Biochemist: What is the target, and where does the binder sit on it?

Structural biologist: It is an HPr family phosphocarrier protein from a Clostridiaceae bacterium. The site is a hydrophobic patch on its helices, bordered by loops and positively charged side chains. All the structures and binding effects here are computed, with none measured.

Biochemist: The target sequence is: MQRCQILLSSIERVKNFVRLVNQYPGQISIVSGPYVVDAKSIMGIFSLNLNEPVTVEMRDDVPAELMERLAPFSICQNNPDQQA

The starting design, an 82-residue minibinder, is: PSPEEIFLILEKQLEKLADVMSKKQLREFKRMFRDLAENHIDKVIELMRENGVPLELDAEVSDKSTVNLLSALVEYYIEINQ

Predicted structure:
């Protein structure tokens, strides 16, 4: 299982995220505190607090390519100059 | 503002997301909007103000305000229907 922390605080981010995850097979979830929603469900996404970072969980049947394409949504994870 | 006016404003915001939603998902959102506008209008107006969405149908609304309002409405709707 792979995890990535993202921020979905704008309509552009939400739309691009939904378009992206719907291109891939497998179980993709978003976790925010005690809540877990299907990342492919836009209504589920809106049930979360989108002003805070959320965690995308990708099961092993999700192509590893998706993790790299989530970089634009990530707070800090796709930037190599964050070497701390 | 009337429930009908509020519903139309909410529907206009939802259309910004139509290209990533199925027709079924759009209908579910609109049904929620109608219930909120008819039965919880004071709360909807409060949430619209808090999230920067004017009470005028033809006003321009930022994409960030649209997301924040929709999220607040979905959260409230879940709360009142549990």
């Amino acid at each position: 299982m792979q995890r990535c922390q993202i921020l979905l605080s704008s309509i552009e981010r939400v739309k691009n995220f939904v378009r992206l995850v719907n291109q891939y097979p497998g179980q993709i979830s978003i976790v925010s505190g005690p809540y877990v929603v299907d990342a492919k469900s836009i209504m589920g996404i809106f049930s979360l607090n989108l002003n805070e970072p959320v965690t995308v969980e990708m099961r092993d049947d999700v192509p590893a390519e998706l993790m790299e394409r989530l970089a634009p949504f990530s707070i800090c994870q796709n930037n190599p100059d964050q070497q701390a | 503002p009337s429930p009908e006016e509020i519903f139309l404003i909410l529907e206009k915001q939802l259309e910004k997301l139509a290209d990533v939603m199925s027709k079924k998902q759009l209908r579910e959102f609109k049904r929620m909007f109608r219930d909120l506008a008819e039965n919880h209008i004071d709360k909807v107006i409060e949430l619209m103000r808090e999230n920067g969405v004017p009470l005028e149908l033809d006003a321009e609304v930022s994409d960030k305000s649209t997301v924040n309002l929709l999220s607040a409405l979905v959260e409230y709707y879940i709360e009142i229907n549990q």

How do they meet?

Structural biologist: The binder's helix 4 lies along target I11, F46 and S47. L17 in binder helix 1 also reaches I11 and F46, the following loop meets target K15 and R19, and helix 2 touches target M43.

Biochemist: The first variant pairs D19->M in that loop with E28->D in helix 2. What happens?

Structural biologist: Predicted affinity decreases sharply, and the binder cannot be placed reliably. D19 forms salt bridges with target K15 and R19, which methionine cannot do, while E28 only grazes target M43. I suspect the lost bridges, though the mutations come together.

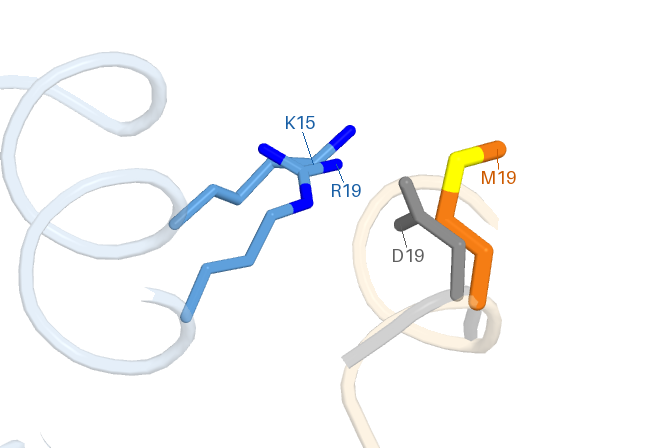
D19->M near target K15 and R19, overlaid on the earlier pose, with the old side chain gray, the new one orange and target residues blue. Only one of the repeated predictions is pictured each time, with dashes for its possible hydrogen bonds; the description keeps to bonds found in a majority of the models.

Biochemist: And D63->M, in helix 4?

Structural biologist: It comes out far behind in the prediction, with no dependable pose. The aspartate rests against target I11, and there may be no room for a longer side chain.

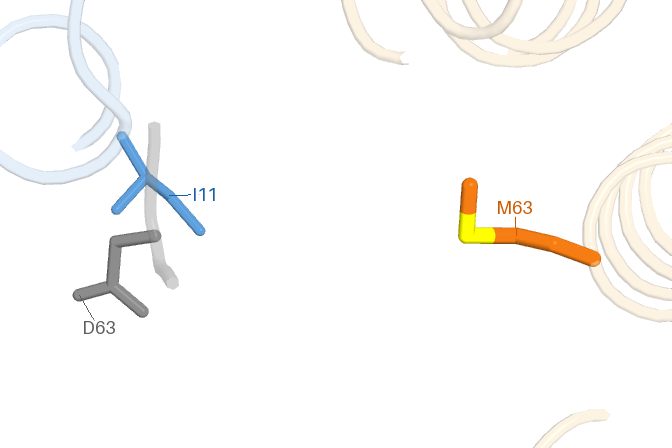
D63->M beside target I11, overlaid on the earlier pose.

Biochemist: What about V20->N in the loop with K64->P in helix 4?

Structural biologist: The pair is expected to hurt, and its placement is uncertain. V20 lies against target K15 and R19, whereas K64 just brushes target S9. Asparagine gives up a nonpolar surface and proline can disturb a helix, so either could be responsible.

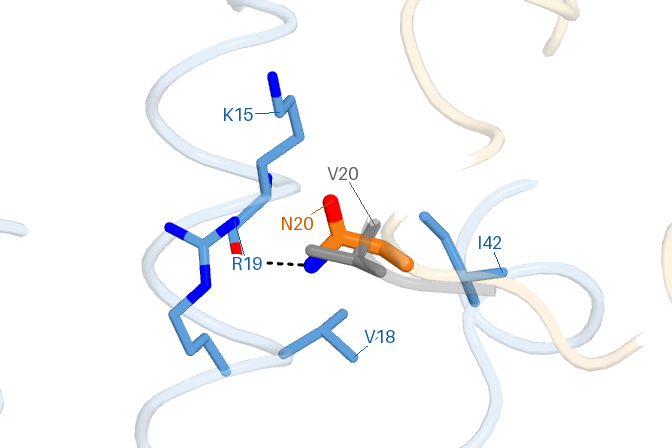
V20->N among target K15, V18, R19 and I42.

Biochemist: How does D63->S fare?

Structural biologist: Predicted affinity increases, and this becomes the working design. Serine keeps the contact with target I11, adds one with S10 and hydrogen-bonds to the I11 backbone. Binder L17, F29 and V67 also gain contacts. Given the methionine result, a small polar residue seems to suit this spot.

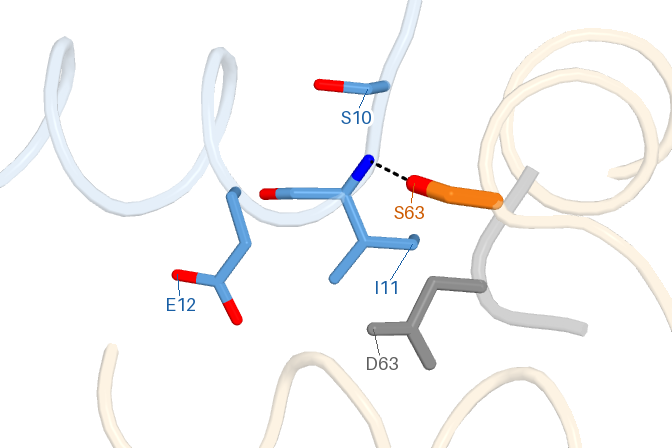
D63->S beside target S10, I11 and E12.

Biochemist: Next, V20->E with S71->W in helix 4?

Structural biologist: That variant is predicted to bind much more weakly, with no trustworthy pose. S71 hydrogen-bonds to the backbone of target F46 and L48, where tryptophan may be too bulky. V20's nonpolar contact is also replaced by a charge, so the cause is unresolved.

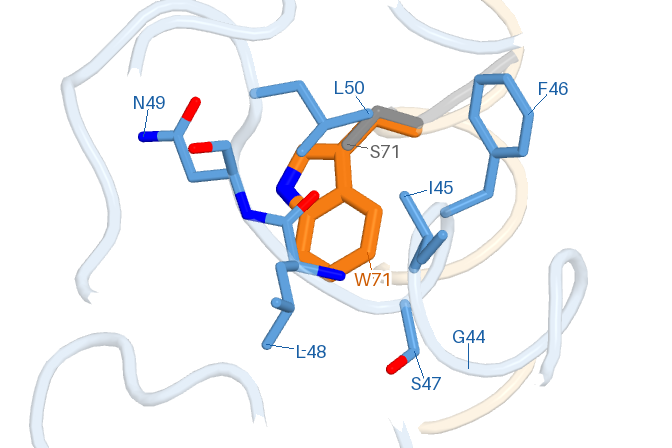
S71->W near target F46, S47 and L48, overlaid on the earlier pose.

Biochemist: What does D19->Y do?

Structural biologist: It is expected to hurt badly, and again no pose is reliable. Both neutral replacements of D19 have now gone this way, this one unaccompanied, which suggests that target K15 and R19 need a negative partner.

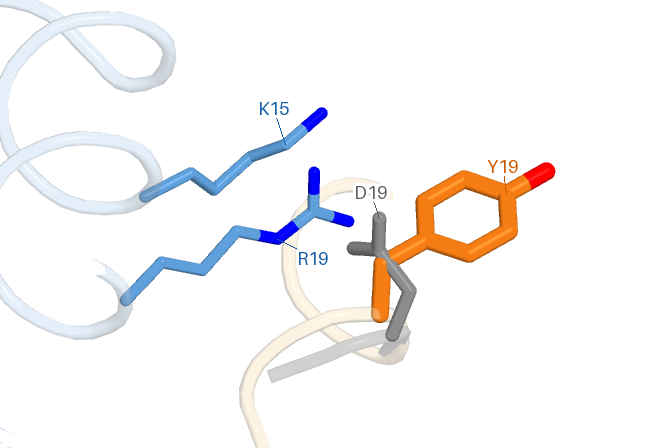
D19->Y facing target K15 and R19.

Biochemist: And F29->M in helix 2, together with S71->A?

Structural biologist: Predicted affinity drops steeply. Methionine keeps F29's contact with target M43 but loses F46. Alanine touches F46 yet cannot make serine's hydrogen bonds, and binder S63 loses its bond too. The missing bonds are a plausible cause, but this pair cannot establish that.

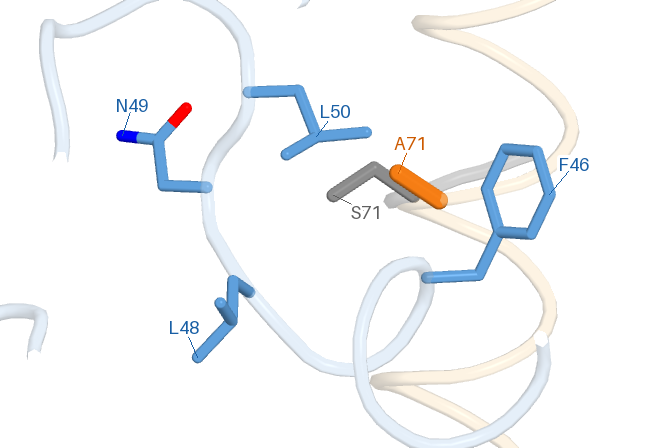
S71->A beside target F46, L48, N49 and L50.

Biochemist: How about M21->A in the loop with Q25->E in helix 2?

Structural biologist: This comes out ahead in the prediction, and both mutations enter the working design. Alanine gives up most of M21's contact with target I42, while glutamate, where glutamine hardly reached, lies against I42 and hydrogen-bonds to its backbone. Binder F29 shifts from target F46 to I42, and K64 bonds to target N51. Neither mutation can take sole credit from this comparison.

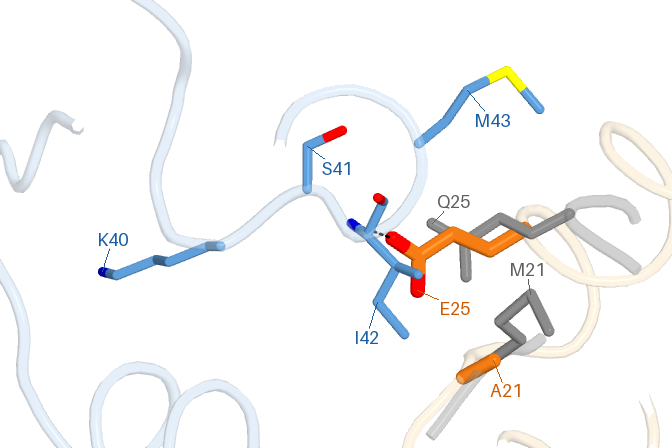
Q25->E and M21->A near target K40, S41, I42 and M43.

Biochemist: What if that position then changes by E25->S?

Structural biologist: The variant falls far behind in the prediction. Serine makes no lasting target contact, the pose shifts, and binder F29 and K64 lose those new contacts. It is probably too short to reach target I42.

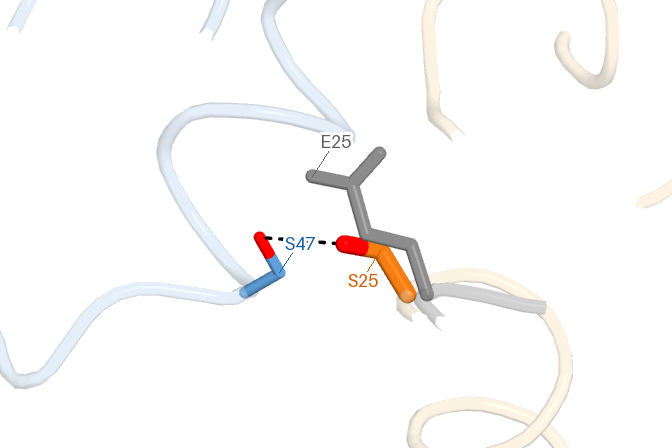
E25->S with target S47 drawn, the earlier binder overlaid on the new pose.

Biochemist: And S71->W alone?

Structural biologist: It is expected to hurt greatly. Tryptophan touches target L48 and N49 and still bonds to the L48 backbone, but the hydrogen bond to F46 is gone. With the alanine variant, this suggests the position needs both small size and a hydroxyl.

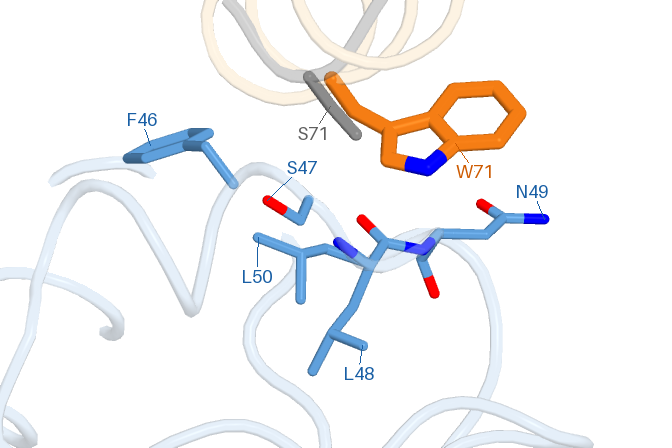
S71->W beside target F46, S47, L48, N49 and L50.

Biochemist: What about F29->M alone?

Structural biologist: Predicted affinity is essentially unchanged, so the working design keeps F29. Methionine holds target M43 but loses I42, while binder M32 picks up M43. That points toward S71->A as the costly half of the earlier pair, although the background differs.

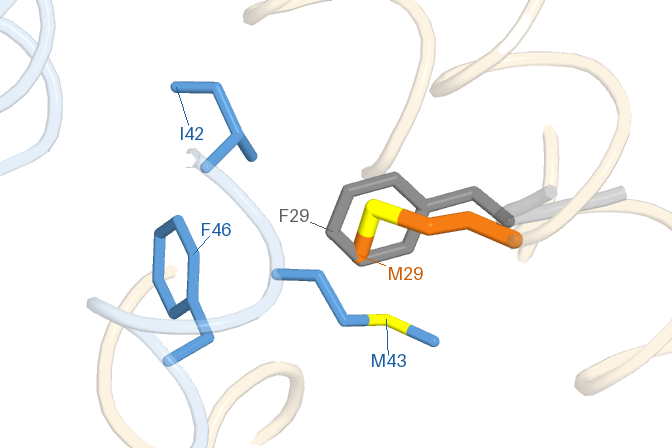
F29->M near target I42, M43 and F46.

Biochemist: Further along helix 4, what does E75->Q do?

Structural biologist: It is predicted to bind more tightly, and the working design adopts it. Glutamate has no persistent target contact, but glutamine lies against target S47 and hydrogen-bonds to the L48 backbone. Its amide can donate to a backbone carbonyl, which a charged carboxylate cannot, and that may explain the gain.

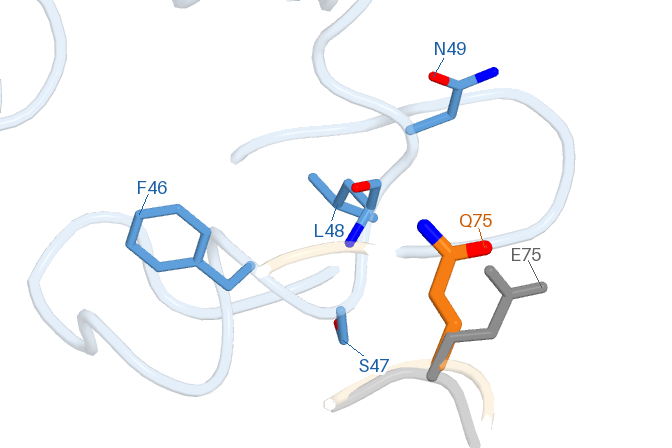
E75->Q beside target F46, S47, L48 and N49.

Biochemist: And F29->M on this background?

Structural biologist: It comes out level in the prediction, and F29 stays. Methionine now touches both target I42 and M43, as phenylalanine does, so an aromatic ring appears unnecessary.

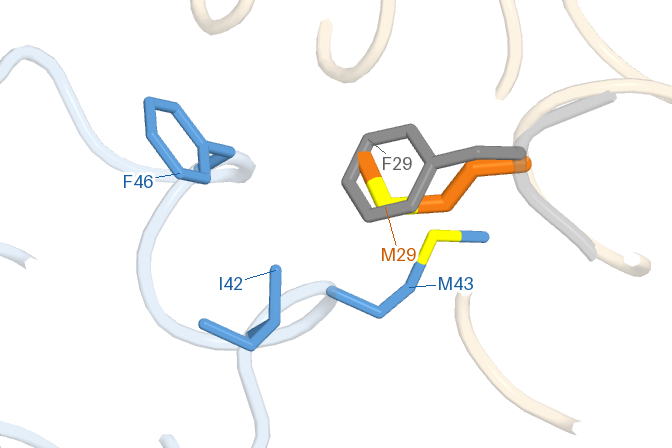
F29->M against target I42 and M43, with F46 nearby.

Biochemist: How does L70->A in helix 4 fare?

Structural biologist: Predicted affinity decreases a great deal. Alanine still touches target F46, but a methyl group presumably covers much less of the ring than leucine does. Binder E25 also loses its packing against target I42.

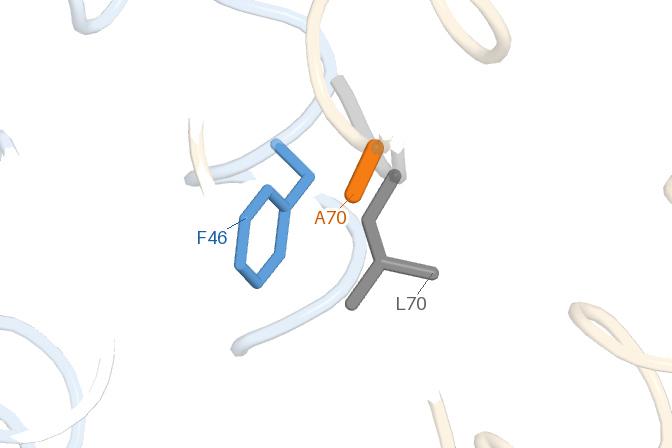
L70->A next to target F46.

Biochemist: What about F29->M with T66->M, in helix 4?

Structural biologist: Together they are expected to hurt severely. Position 29 still meets target I42 and M43, and position 66 still meets I11, but binder K16, E25 and V74 lose contacts. Since F29->M alone is neutral, T66->M or the combination is implicated, perhaps through crowding at I11.

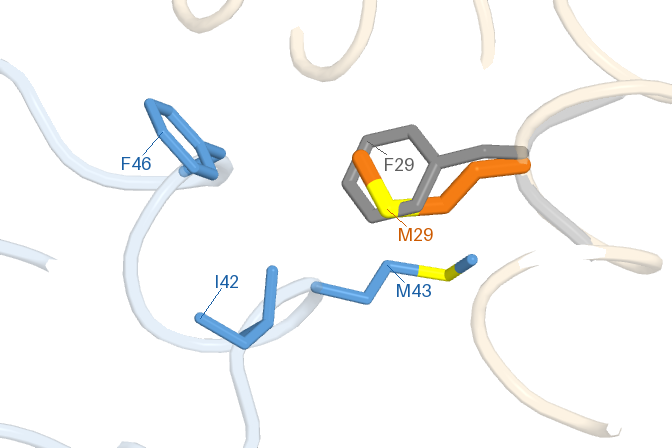
F29->M, from the double variant, near target I42, M43 and F46.

Biochemist: And F29->Y?

Structural biologist: It is predicted to bind far more weakly. Tyrosine keeps the contacts with target I42 and M43 and even adds a hydrogen bond to the I42 backbone, but binder E25 and V74 lose packing against I42 and M43, respectively. The hydroxyl may intrude on a spot better suited to nonpolar groups.

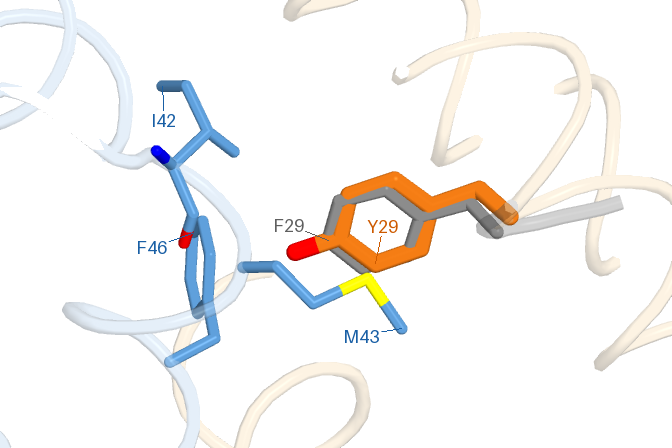
F29->Y near target I42, M43 and F46.

Biochemist: What happens with E25->Q?

Structural biologist: It comes out behind in the prediction. Glutamine still lies against target I42 but lacks the backbone hydrogen bond. Because A21 remains, this isolates a benefit of glutamate, whose carboxylate is likely the better acceptor for a backbone NH.

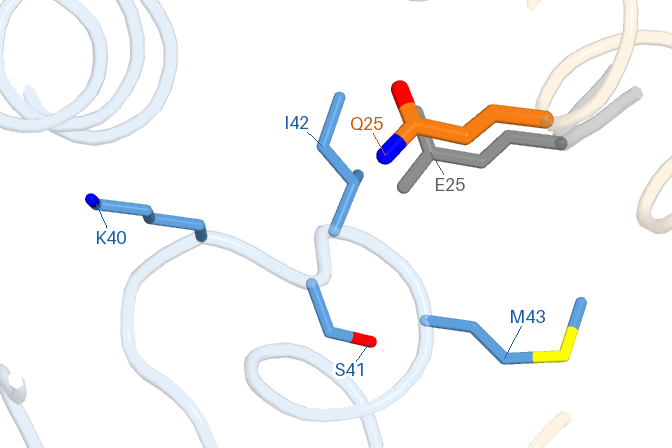
E25->Q beside target K40, S41, I42 and M43.

Biochemist: And F29->Y with I78->M, in helix 4?

Structural biologist: Predicted affinity decreases heavily. Methionine settles against target S47, which isoleucine only skims, while tyrosine again bonds to the I42 backbone and binder V74 loses target M43. F29->Y alone carries a large penalty, so I78->M's own effect is unclear.

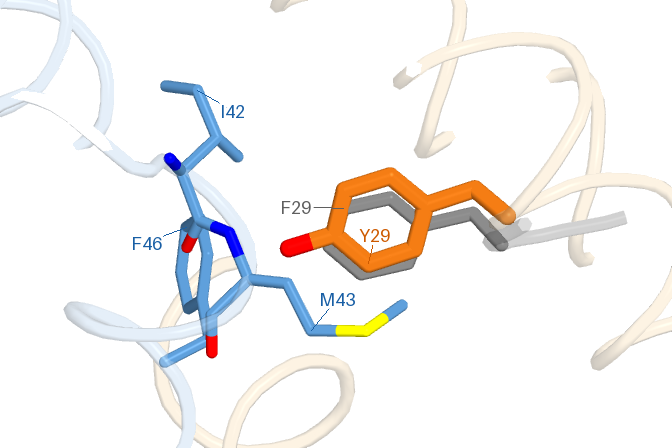
F29->Y, from the variant with I78->M, near target I42, M43 and F46.

Biochemist: Which design is best overall?

Structural biologist: The working design with D63->S, M21->A, Q25->E and E75->Q. It is predicted to bind much more tightly than the start, with a confidently modelled interface.

Its sequence is: PSPEEIFLILEKQLEKLADVASKKELREFKRMFRDLAENHIDKVIELMRENGVPLELDAEVSSKSTVNLLSALVQYYIEINQ

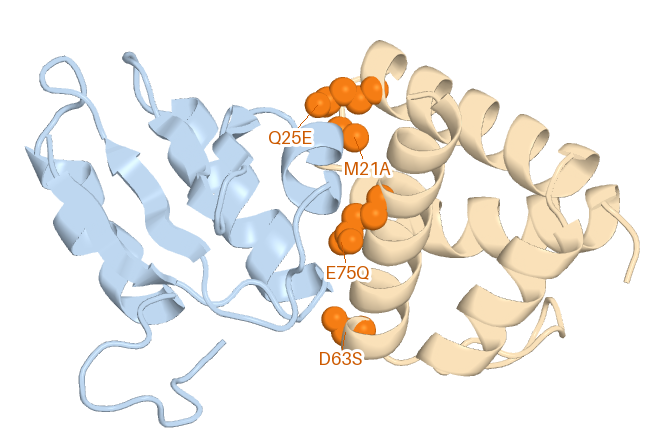
The final complex, with the target pale blue, the binder pale orange and side chains that differ from the start as orange spheres.

Biochemist: So what does this target want from a binder?

Structural biologist: The predictions favor nonpolar cover for target I11, I42, M43 and F46, supplied by binder L17, V67, L70, V74 and phenylalanine or methionine at 29. Around that, they favor binder D19 pairing with target K15 and R19, with V20 alongside, and side chains that bond to the target's backbone: S63 to I11, E25 to I42, S71 to F46 and L48, and Q75 to L48.

They disfavor removing the charge at binder position 19, shortening 25 or 70, adding bulk at 63, 71 and probably 66, and putting tyrosine at 29, even though it makes an extra hydrogen bond.